# Nanobody variants against a Thioalkalivibrio DUF3859 domain-containing protein

Target sequence: MKEIWDGSMDTVYYTSDEATLRAPCKVTIGRDQISVSYDLEGENYQYTGTADAPGHFILALANRPEETGGATLHRFPNSKLLEGYWEEGGVKGFWRIRLHEKVEPLGG

Starting nanobody, numbered sequentially along the chain: QVQLVESGGGLVRTGGSLRLSCAASGSDFSIFLFKWYRQAPGLQREWIATIYPDGSTLYASSVEGRFTGSRENEETVYLYLNNLEPEDTAVYYCEVRELPTHTAYWGQGTQVTVSS

A model of the two together, with the target as the first chain:
């Protein structure tokens, strides 16, 4: 069973003093799979991944062939908080995703 | 204010080489990635190369093996164009994006013309 959530992401960068707070995202979570989708500058970014252990997801940037990225997310059972690392091209950080509202898939 | 200036374009014969430069100013670029695009008249802008802050690179298949991107420092990247063909004629654009937000800034472009 998959759940779809509206959420927000915080990212703290280990290689600089920068942080991004409360960026909107959409999260789809199943038992063995996860997707995090967000828009930047009119472009969609999607990280997708699978579980390699209960509550532990390994993700990669999926929908942009001109870029690469990797991440992890960890979730305690039934938690609305996911946390992990994020990396693109040597830029590393921590990201934290809060799940706010469950949504139903939009009808056509 | 972030500004990008491309340079190094020009007229070159088939088989020739050019080095394009992109110089960025107005921010700390240590966490920015650089991309190169090109656009020929009447065509859509085409992604060419991505150069990450750690110096790692990706290339479009149309130019892999002929073009090489490199990062001189946080603020300056090069694109080496080798074995140029008339189909490489285009305006070449530099883009920078701040990671992880991907806020993007574009340069004005530099013309490359390859004659037979």
């Amino acid at each position: 069973m998959k759940e779809i959530w509206d959420g927000s992401m915080d990212t703290v960068y280990y290689t600089s003093d920068e942080a991004t707070l409360r960026a909107p995202c959409k999260v789809t979570i199943g038992r063995d799979q996860i997707s995090v989708s967000y828009d930047l500058e009119g472009e969609n970014y999607q990280y997708t991944g699978t579980a390699d252990a209960p509550g532990h997801f390994i993700l990669a940037l999926a929908n942009r062939p001109e870029e690469t990225g990797g991440a992890t997310l960890h979730r305690f059972p039934n938690s609305k908080l996911l946390e992990g690392y994020w990396e693109e091209g040597g830029v590393k950080g921590f990201w934290r995703i809060r799940l706010h509202e469950k949504v139903e898939p939009l009808g056509g | 204010q972030v500004q990008l200036v491309e340079s190094g374009g020009g007229l070159v014969r088939t088989g020739g080489s050019l080095r394009l430069s992109c110089a960025a100013s107005g921010s700390d670029f240590s966490i920015f990635l650089f991309k190169w695009y090109r656009q020929a008249p009447g065509l859509q802008r085409e992604w060419i190369a991505t150069i990450y802050p750690d110096g790692s690179t990706l290339y479009a298949s149309s130019v892999e093996g002929r073009f090489t991107g490199s990062r001189e420092n946080e603020e300056t990247v090069y694109l080496y164009l080798n074995n140029l063909e008339p189909e490489d004629t285009a305006v070449y654009y530099c883009e920078v994006r701040e990671l992880p937000t991907h806020t993007a800034y574009w340069g004005q472009g530099t013309q490359v013309t390859v004659s037979s």

All structures and effects on binding described here are computed predictions, not measurements.

## D54H

Problem: The binder's Asp54, in CDR2, packs against target Gly89 and Gly90 and hydrogen-bonds to both backbones. Could you tell me whether D54H improves predicted affinity?

Solution: No, predicted affinity is steady, and the starting design remains the incumbent, the best so far. Histidine rests on both glycines and bonds to the backbone of Gly89 only. A negative charge seems unnecessary here.

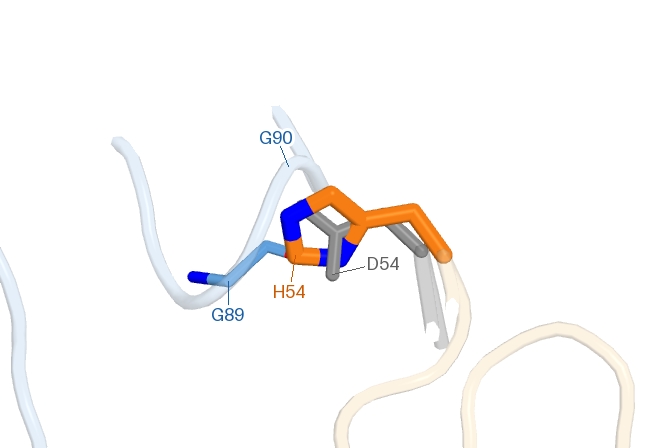
D54H beside target Gly89 and Gly90, with the old side chain gray, the new one orange and target residues blue. Here and below, any dashes link polar atoms that lie close in one sampled model; the text counts only contacts that most of the models share.

## D54Q

Problem: What is the net effect on predicted binding when the same aspartate, lying against the target's two glycines, becomes glutamine?

Solution: There is essentially none, so the incumbent stays. Glutamine keeps the packing and backbone hydrogen bond at target Gly90 but leaves Gly89. This loop apparently accepts several polar partners.

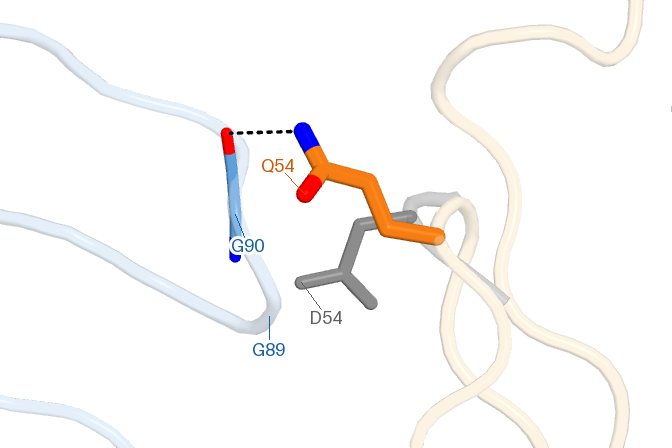
D54Q with target Gly89 and Gly90.

## K35R and P100V

Problem: The binder's Lys35 (CDR1) forms salt bridges with target Glu66 and Glu67, near Arg64. Its Pro100 (CDR3) lies against target Thr11, Tyr13 and Trp86. How would K35R with P100V change engagement?

Solution: Modelled engagement is about the same, and neither change is kept. Arginine touches both glutamates but pairs its charge only with Glu67. Valine retains proline's contacts, adds target Thr20 and, having a backbone NH, can hydrogen-bond to Tyr13. Both changes may be harmless, or they may cancel.

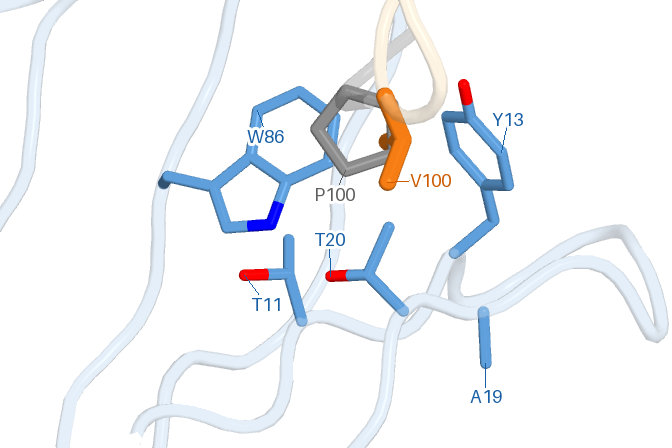
P100V with target Thr11, Tyr13, Ala19, Thr20 and Trp86.

## L58G

Problem: The binder's Leu58, in CDR2, packs against target Glu67 and Thr68. Characterise the effect of L58G.

Solution: It is very unfavourable: predicted binding suffers badly, and the mutant is dropped. The complex cannot be modelled with confidence. Glycine probably removes useful cover over the target loop and may loosen the binder's backbone.

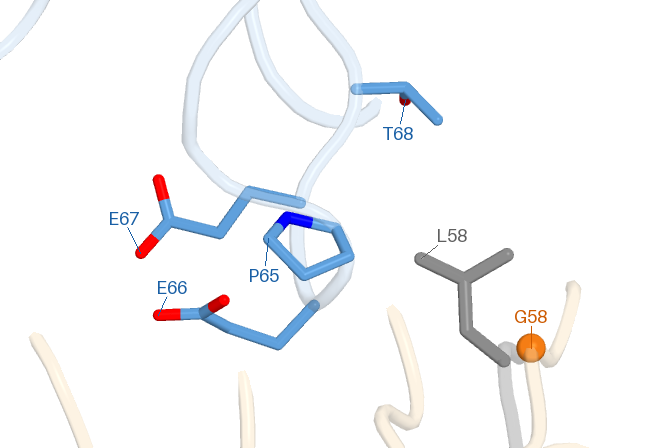
L58G with target Pro65, Glu66, Glu67 and Thr68.

## I31L and L33M

Problem: In the binder's CDR1, Ile31 touches target Tyr13, Ser16, Glu18 and Val91, while Leu33 has no consistent contact. Determine whether binding rises after I31L with L33M.

Solution: Yes, it is predicted to rise, and this mutant becomes the incumbent. Leu31 lies against target Thr15, Ser16 and Val91, and the longer Met33 reaches target Glu67. That added contact may help, but the two changes share the credit.

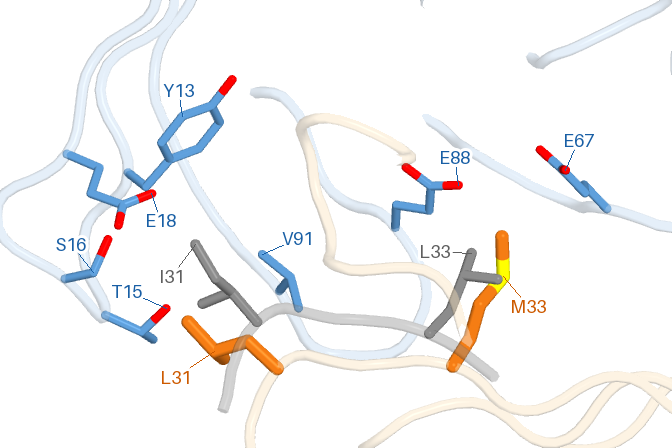
I31L and L33M with target Tyr13, Thr15, Ser16, Glu18, Glu67, Glu88 and Val91.

## M33K

Problem: The binder's Met33 now rests on target Glu67. Could you say whether M33K improves affinity?

Solution: No, predicted affinity drops, so methionine stays. Lysine forms salt bridges with target Glu67 and Glu88, but the binder's Arg97 loses its links to Glu67 and Tyr45, and its Pro100 leaves Trp86. The new charge may compete with Arg97, displacing established contacts.

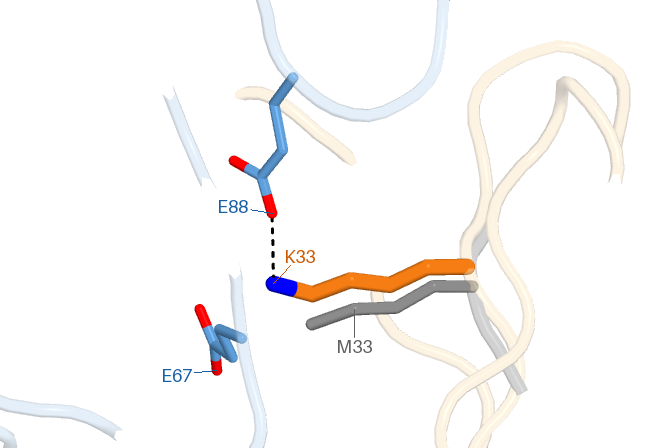
M33K with target Glu67 and Glu88.

## T50V

Problem: The binder's Thr50, in CDR2, hydrogen-bonds to the backbone of target Glu66. What is the net effect of T50V?

Solution: A large net loss in binding is predicted, and the incumbent holds. Valine hardly grazes Glu66, and the binder's Tyr52 slips off target Glu88. Since valine is about threonine's size, the missing hydroxyl is the likely cause.

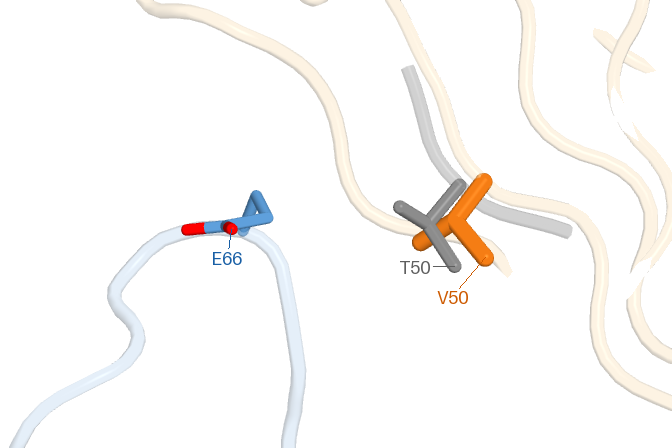
T50V with target Glu66.

## T50I and L99I

Problem: The binder's Thr50 bonds to the target's Glu66 backbone, and its Leu99 (CDR3) packs against target Glu88 and Val91. How would isoleucine at both positions change engagement?

Solution: Predicted engagement weakens sharply, and both changes are discarded. No reliable binding arrangement emerges. Given T50V, losing the hydroxyl could be explanation enough, leaving the effect of L99I unknown.

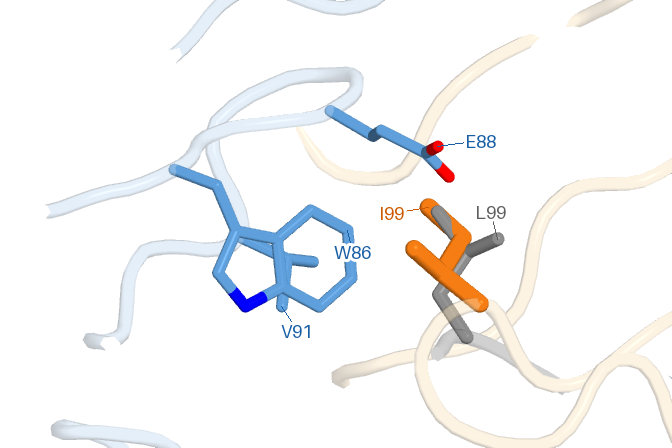
L99I with target Trp86, Glu88 and Val91.

## L99Q

Problem: Characterise the effect of L99Q alone, which places an amide where the binder's leucine meets target Glu88 and Val91.

Solution: It is unfavourable: computed binding suffers, and leucine is retained. Glutamine hydrogen-bonds to Glu88 but gives up the packing. The binder also loses Arg97's salt bridge to target Glu67 and Pro100's contact with target Trp86. Nonpolar bulk here probably helps seat CDR3.

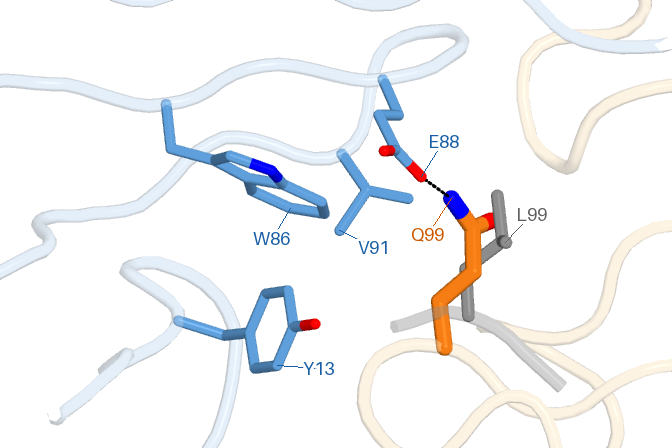
L99Q with target Tyr13, Trp86, Glu88 and Val91.

## M33Y

Problem: The binder's Met33 touches only target Glu67. Determine whether binding rises after M33Y.

Solution: Yes, predicted binding rises, making this mutant the incumbent. Tyrosine both packs against Glu67 and hydrogen-bonds to it. Among other shifts, the binder's Leu31 gains target Tyr13 and its Lys35 gains a salt bridge to target Glu66. Unlike lysine, tyrosine offers a polar partner without added charge, which may explain why Arg97 keeps its contacts.

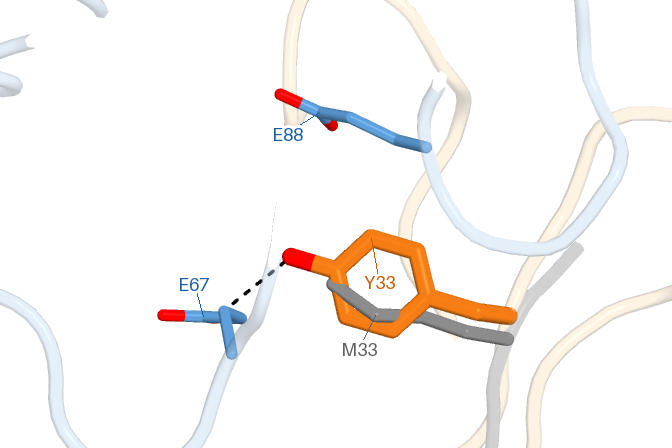
M33Y with target Glu67 and Glu88.

## Y52R

Problem: The binder's Tyr52, in CDR2, hydrogen-bonds to the backbone of target Thr68 and packs against Thr68, Glu88 and Gly89. Can you tell me whether Y52R improves affinity?

Solution: No, expected affinity drops steeply, and the incumbent stands. The mutant's placement on the target is uncertain. Despite the nearby glutamates, flexible arginine seems a poor substitute for a ring that spans two parts of the target.

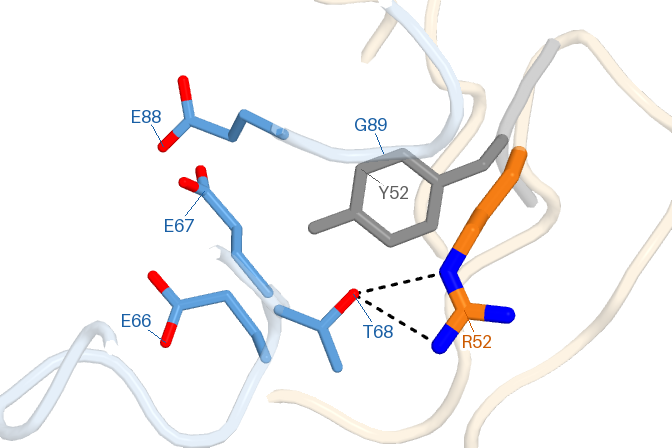
Y52R with target Glu66, Glu67, Thr68, Glu88 and Gly89.

## E98D

Problem: The binder's Glu98, in CDR3, has no lasting contact with the target. What is the net effect of shortening it to aspartate?

Solution: The prediction is a net loss in binding, so glutamate stays. Aspartate sits near the like-charged target Glu18. The binder's Leu31 and Leu99 lose their links to target Tyr13, and its Arg97 loses the bridge to Glu67. Repulsion or an altered CDR3 shape could be responsible.

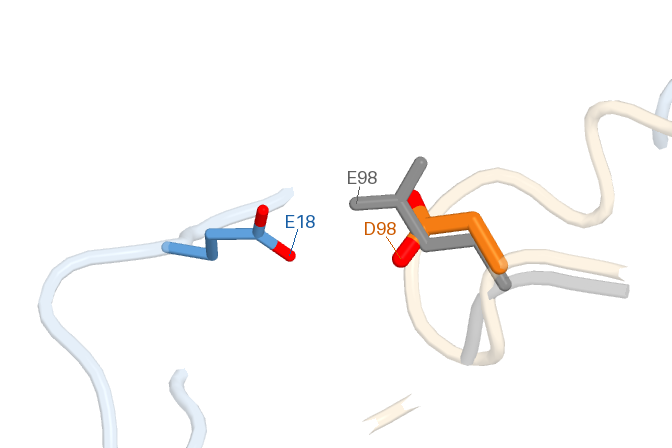
E98D with target Glu18.

## P53N

Problem: The binder's Pro53, in CDR2, sits against target Val91. How would P53N change engagement?

Solution: It weakens modelled engagement and is not adopted. Asparagine only brushes target Gly89 and Val91. Proline's rigid, nonpolar ring probably suits the valine better and helps shape the binder's loop.

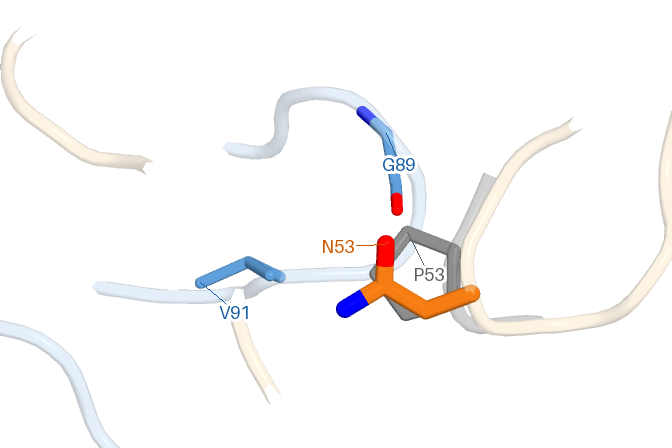
P53N with target Gly89 and Val91.

## H102R

Problem: The binder's His102, in CDR3, packs against target Tyr45 and hydrogen-bonds to Glu88. Characterise the effect of H102R.

Solution: It is favourable: predicted binding improves, and this mutant is the new incumbent. Arginine keeps Tyr45, adds target Leu40 and forms a salt bridge with Glu88. Its length plausibly lets it cover nonpolar surface while delivering charge to the glutamate.

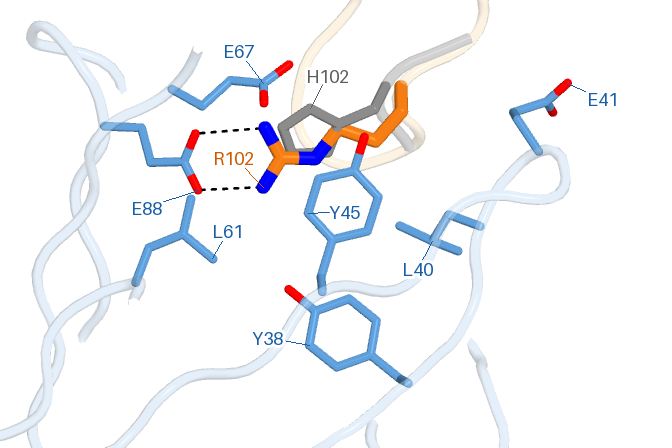
H102R with target Tyr38, Leu40, Glu41, Tyr45, Leu61, Glu67 and Glu88.

## L31P and D54I

Problem: The binder's Leu31 packs against target Tyr13 and Val91, and its Asp54 bonds to the target backbone at Gly89 and Gly90. Determine whether binding rises after L31P with D54I.

Solution: No, it falls a long way in the prediction, and the incumbent is unchanged. Pro31 has no stable contact, while Ile54 touches both glycines without hydrogen-bonding. The binder's Arg97 and Leu99 also lose bonds to target Tyr45 and Tyr13, respectively. Either change could be to blame.

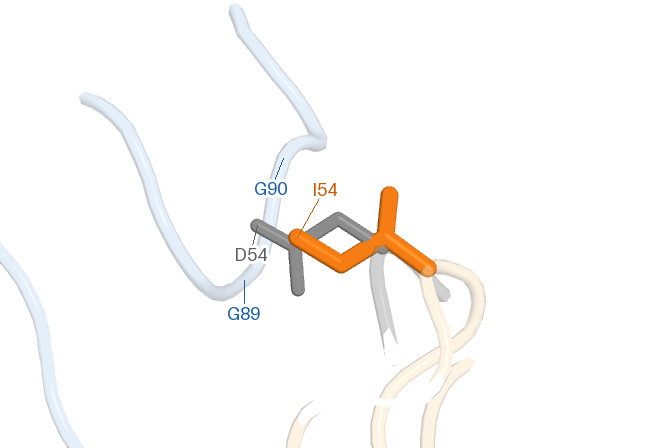
D54I with target Gly89 and Gly90.

## Y52W

Problem: The binder's Tyr52 lies against target Thr68, Glu88 and Gly89, bonding to the Thr68 backbone. Could you tell me whether Y52W improves affinity?

Solution: No, predicted affinity drops greatly, so tyrosine stays. Tryptophan touches the same residues plus target Glu67 but lacks the hydrogen bond, and the binder's Leu58 leaves Thr68. With arginine also faring badly, the site seems to need tyrosine's particular shape and hydroxyl.

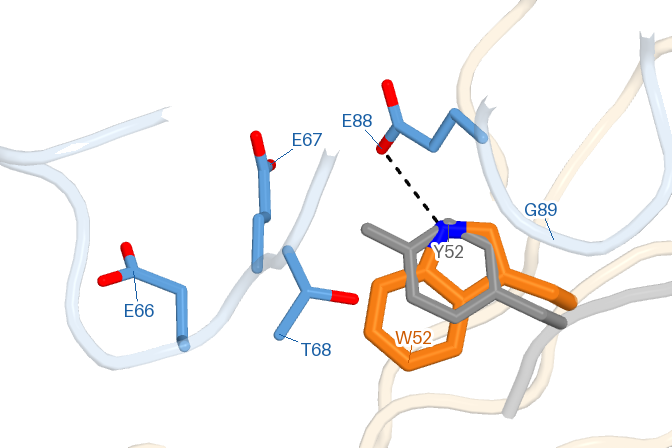
Y52W with target Glu66, Glu67, Thr68, Glu88 and Gly89.

## P53N and R102S

Problem: The binder's Pro53 touches target Val91, and its Arg102 contacts target Leu40, Tyr45 and Glu88. What is the net effect of P53N with R102S?

Solution: A large net loss in binding is computed, and neither change is kept. The mutant yields no trustworthy complex. P53N was already unfavourable alone, and serine, short and uncharged, probably adds to the damage by giving up arginine's packing and salt bridge.

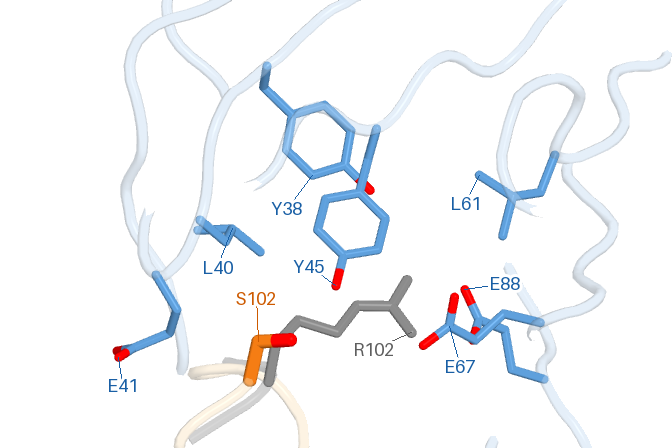
R102S, laid onto the earlier design's pose, with target Tyr38, Leu40, Glu41, Tyr45, Leu61, Glu67 and Glu88.

## The best design

The H102R mutant is best overall. It carries I31L, L33Y and H102R relative to the start and is predicted to bind far better, with a confidently modelled interface.

Final sequence: QVQLVESGGGLVRTGGSLRLSCAASGSDFSLFYFKWYRQAPGLQREWIATIYPDGSTLYASSVEGRFTGSRENEETVYLYLNNLEPEDTAVYYCEVRELPTRTAYWGQGTQVTVSS

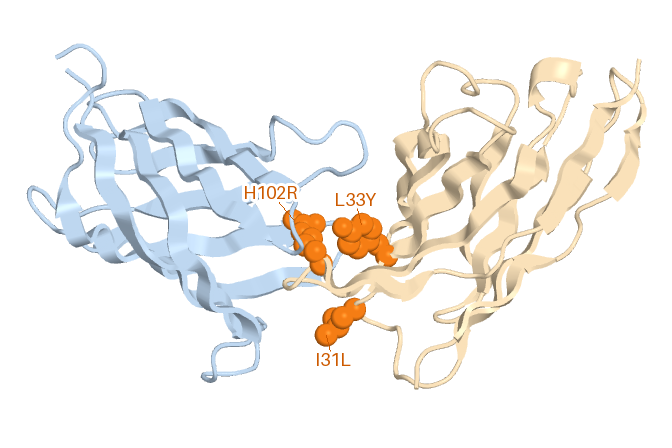
The final complex, with the target pale blue, the binder pale orange and side chains that differ from the start as orange spheres.

## What this target wants

Along the target's Glu66–Thr68 loop, the predictions favour the binder's Thr50 and Tyr52 as backbone hydrogen-bond partners, Leu58 for packing and an uncharged Tyr33 against Glu67. The target's glutamates pair with the binder's Lys35, Arg97 and Arg102, the last also covering target Leu40 and Tyr45.

Around target Tyr13, Trp86 and Val91, the favoured binder residues are nonpolar: Leu31, Pro53, Leu99 and Pro100. Binder position 54 tolerates aspartate, histidine or glutamine, each bonding to the target's glycine backbone.

The predictions argue against removing the hydroxyl at binder position 50, replacing Tyr52, stripping Leu58, putting amides at 53 or 99, or shortening Glu98. Positive charge is favoured only selectively on this acidic surface: it helps at 102, but at 33 it appears to cost more than it adds.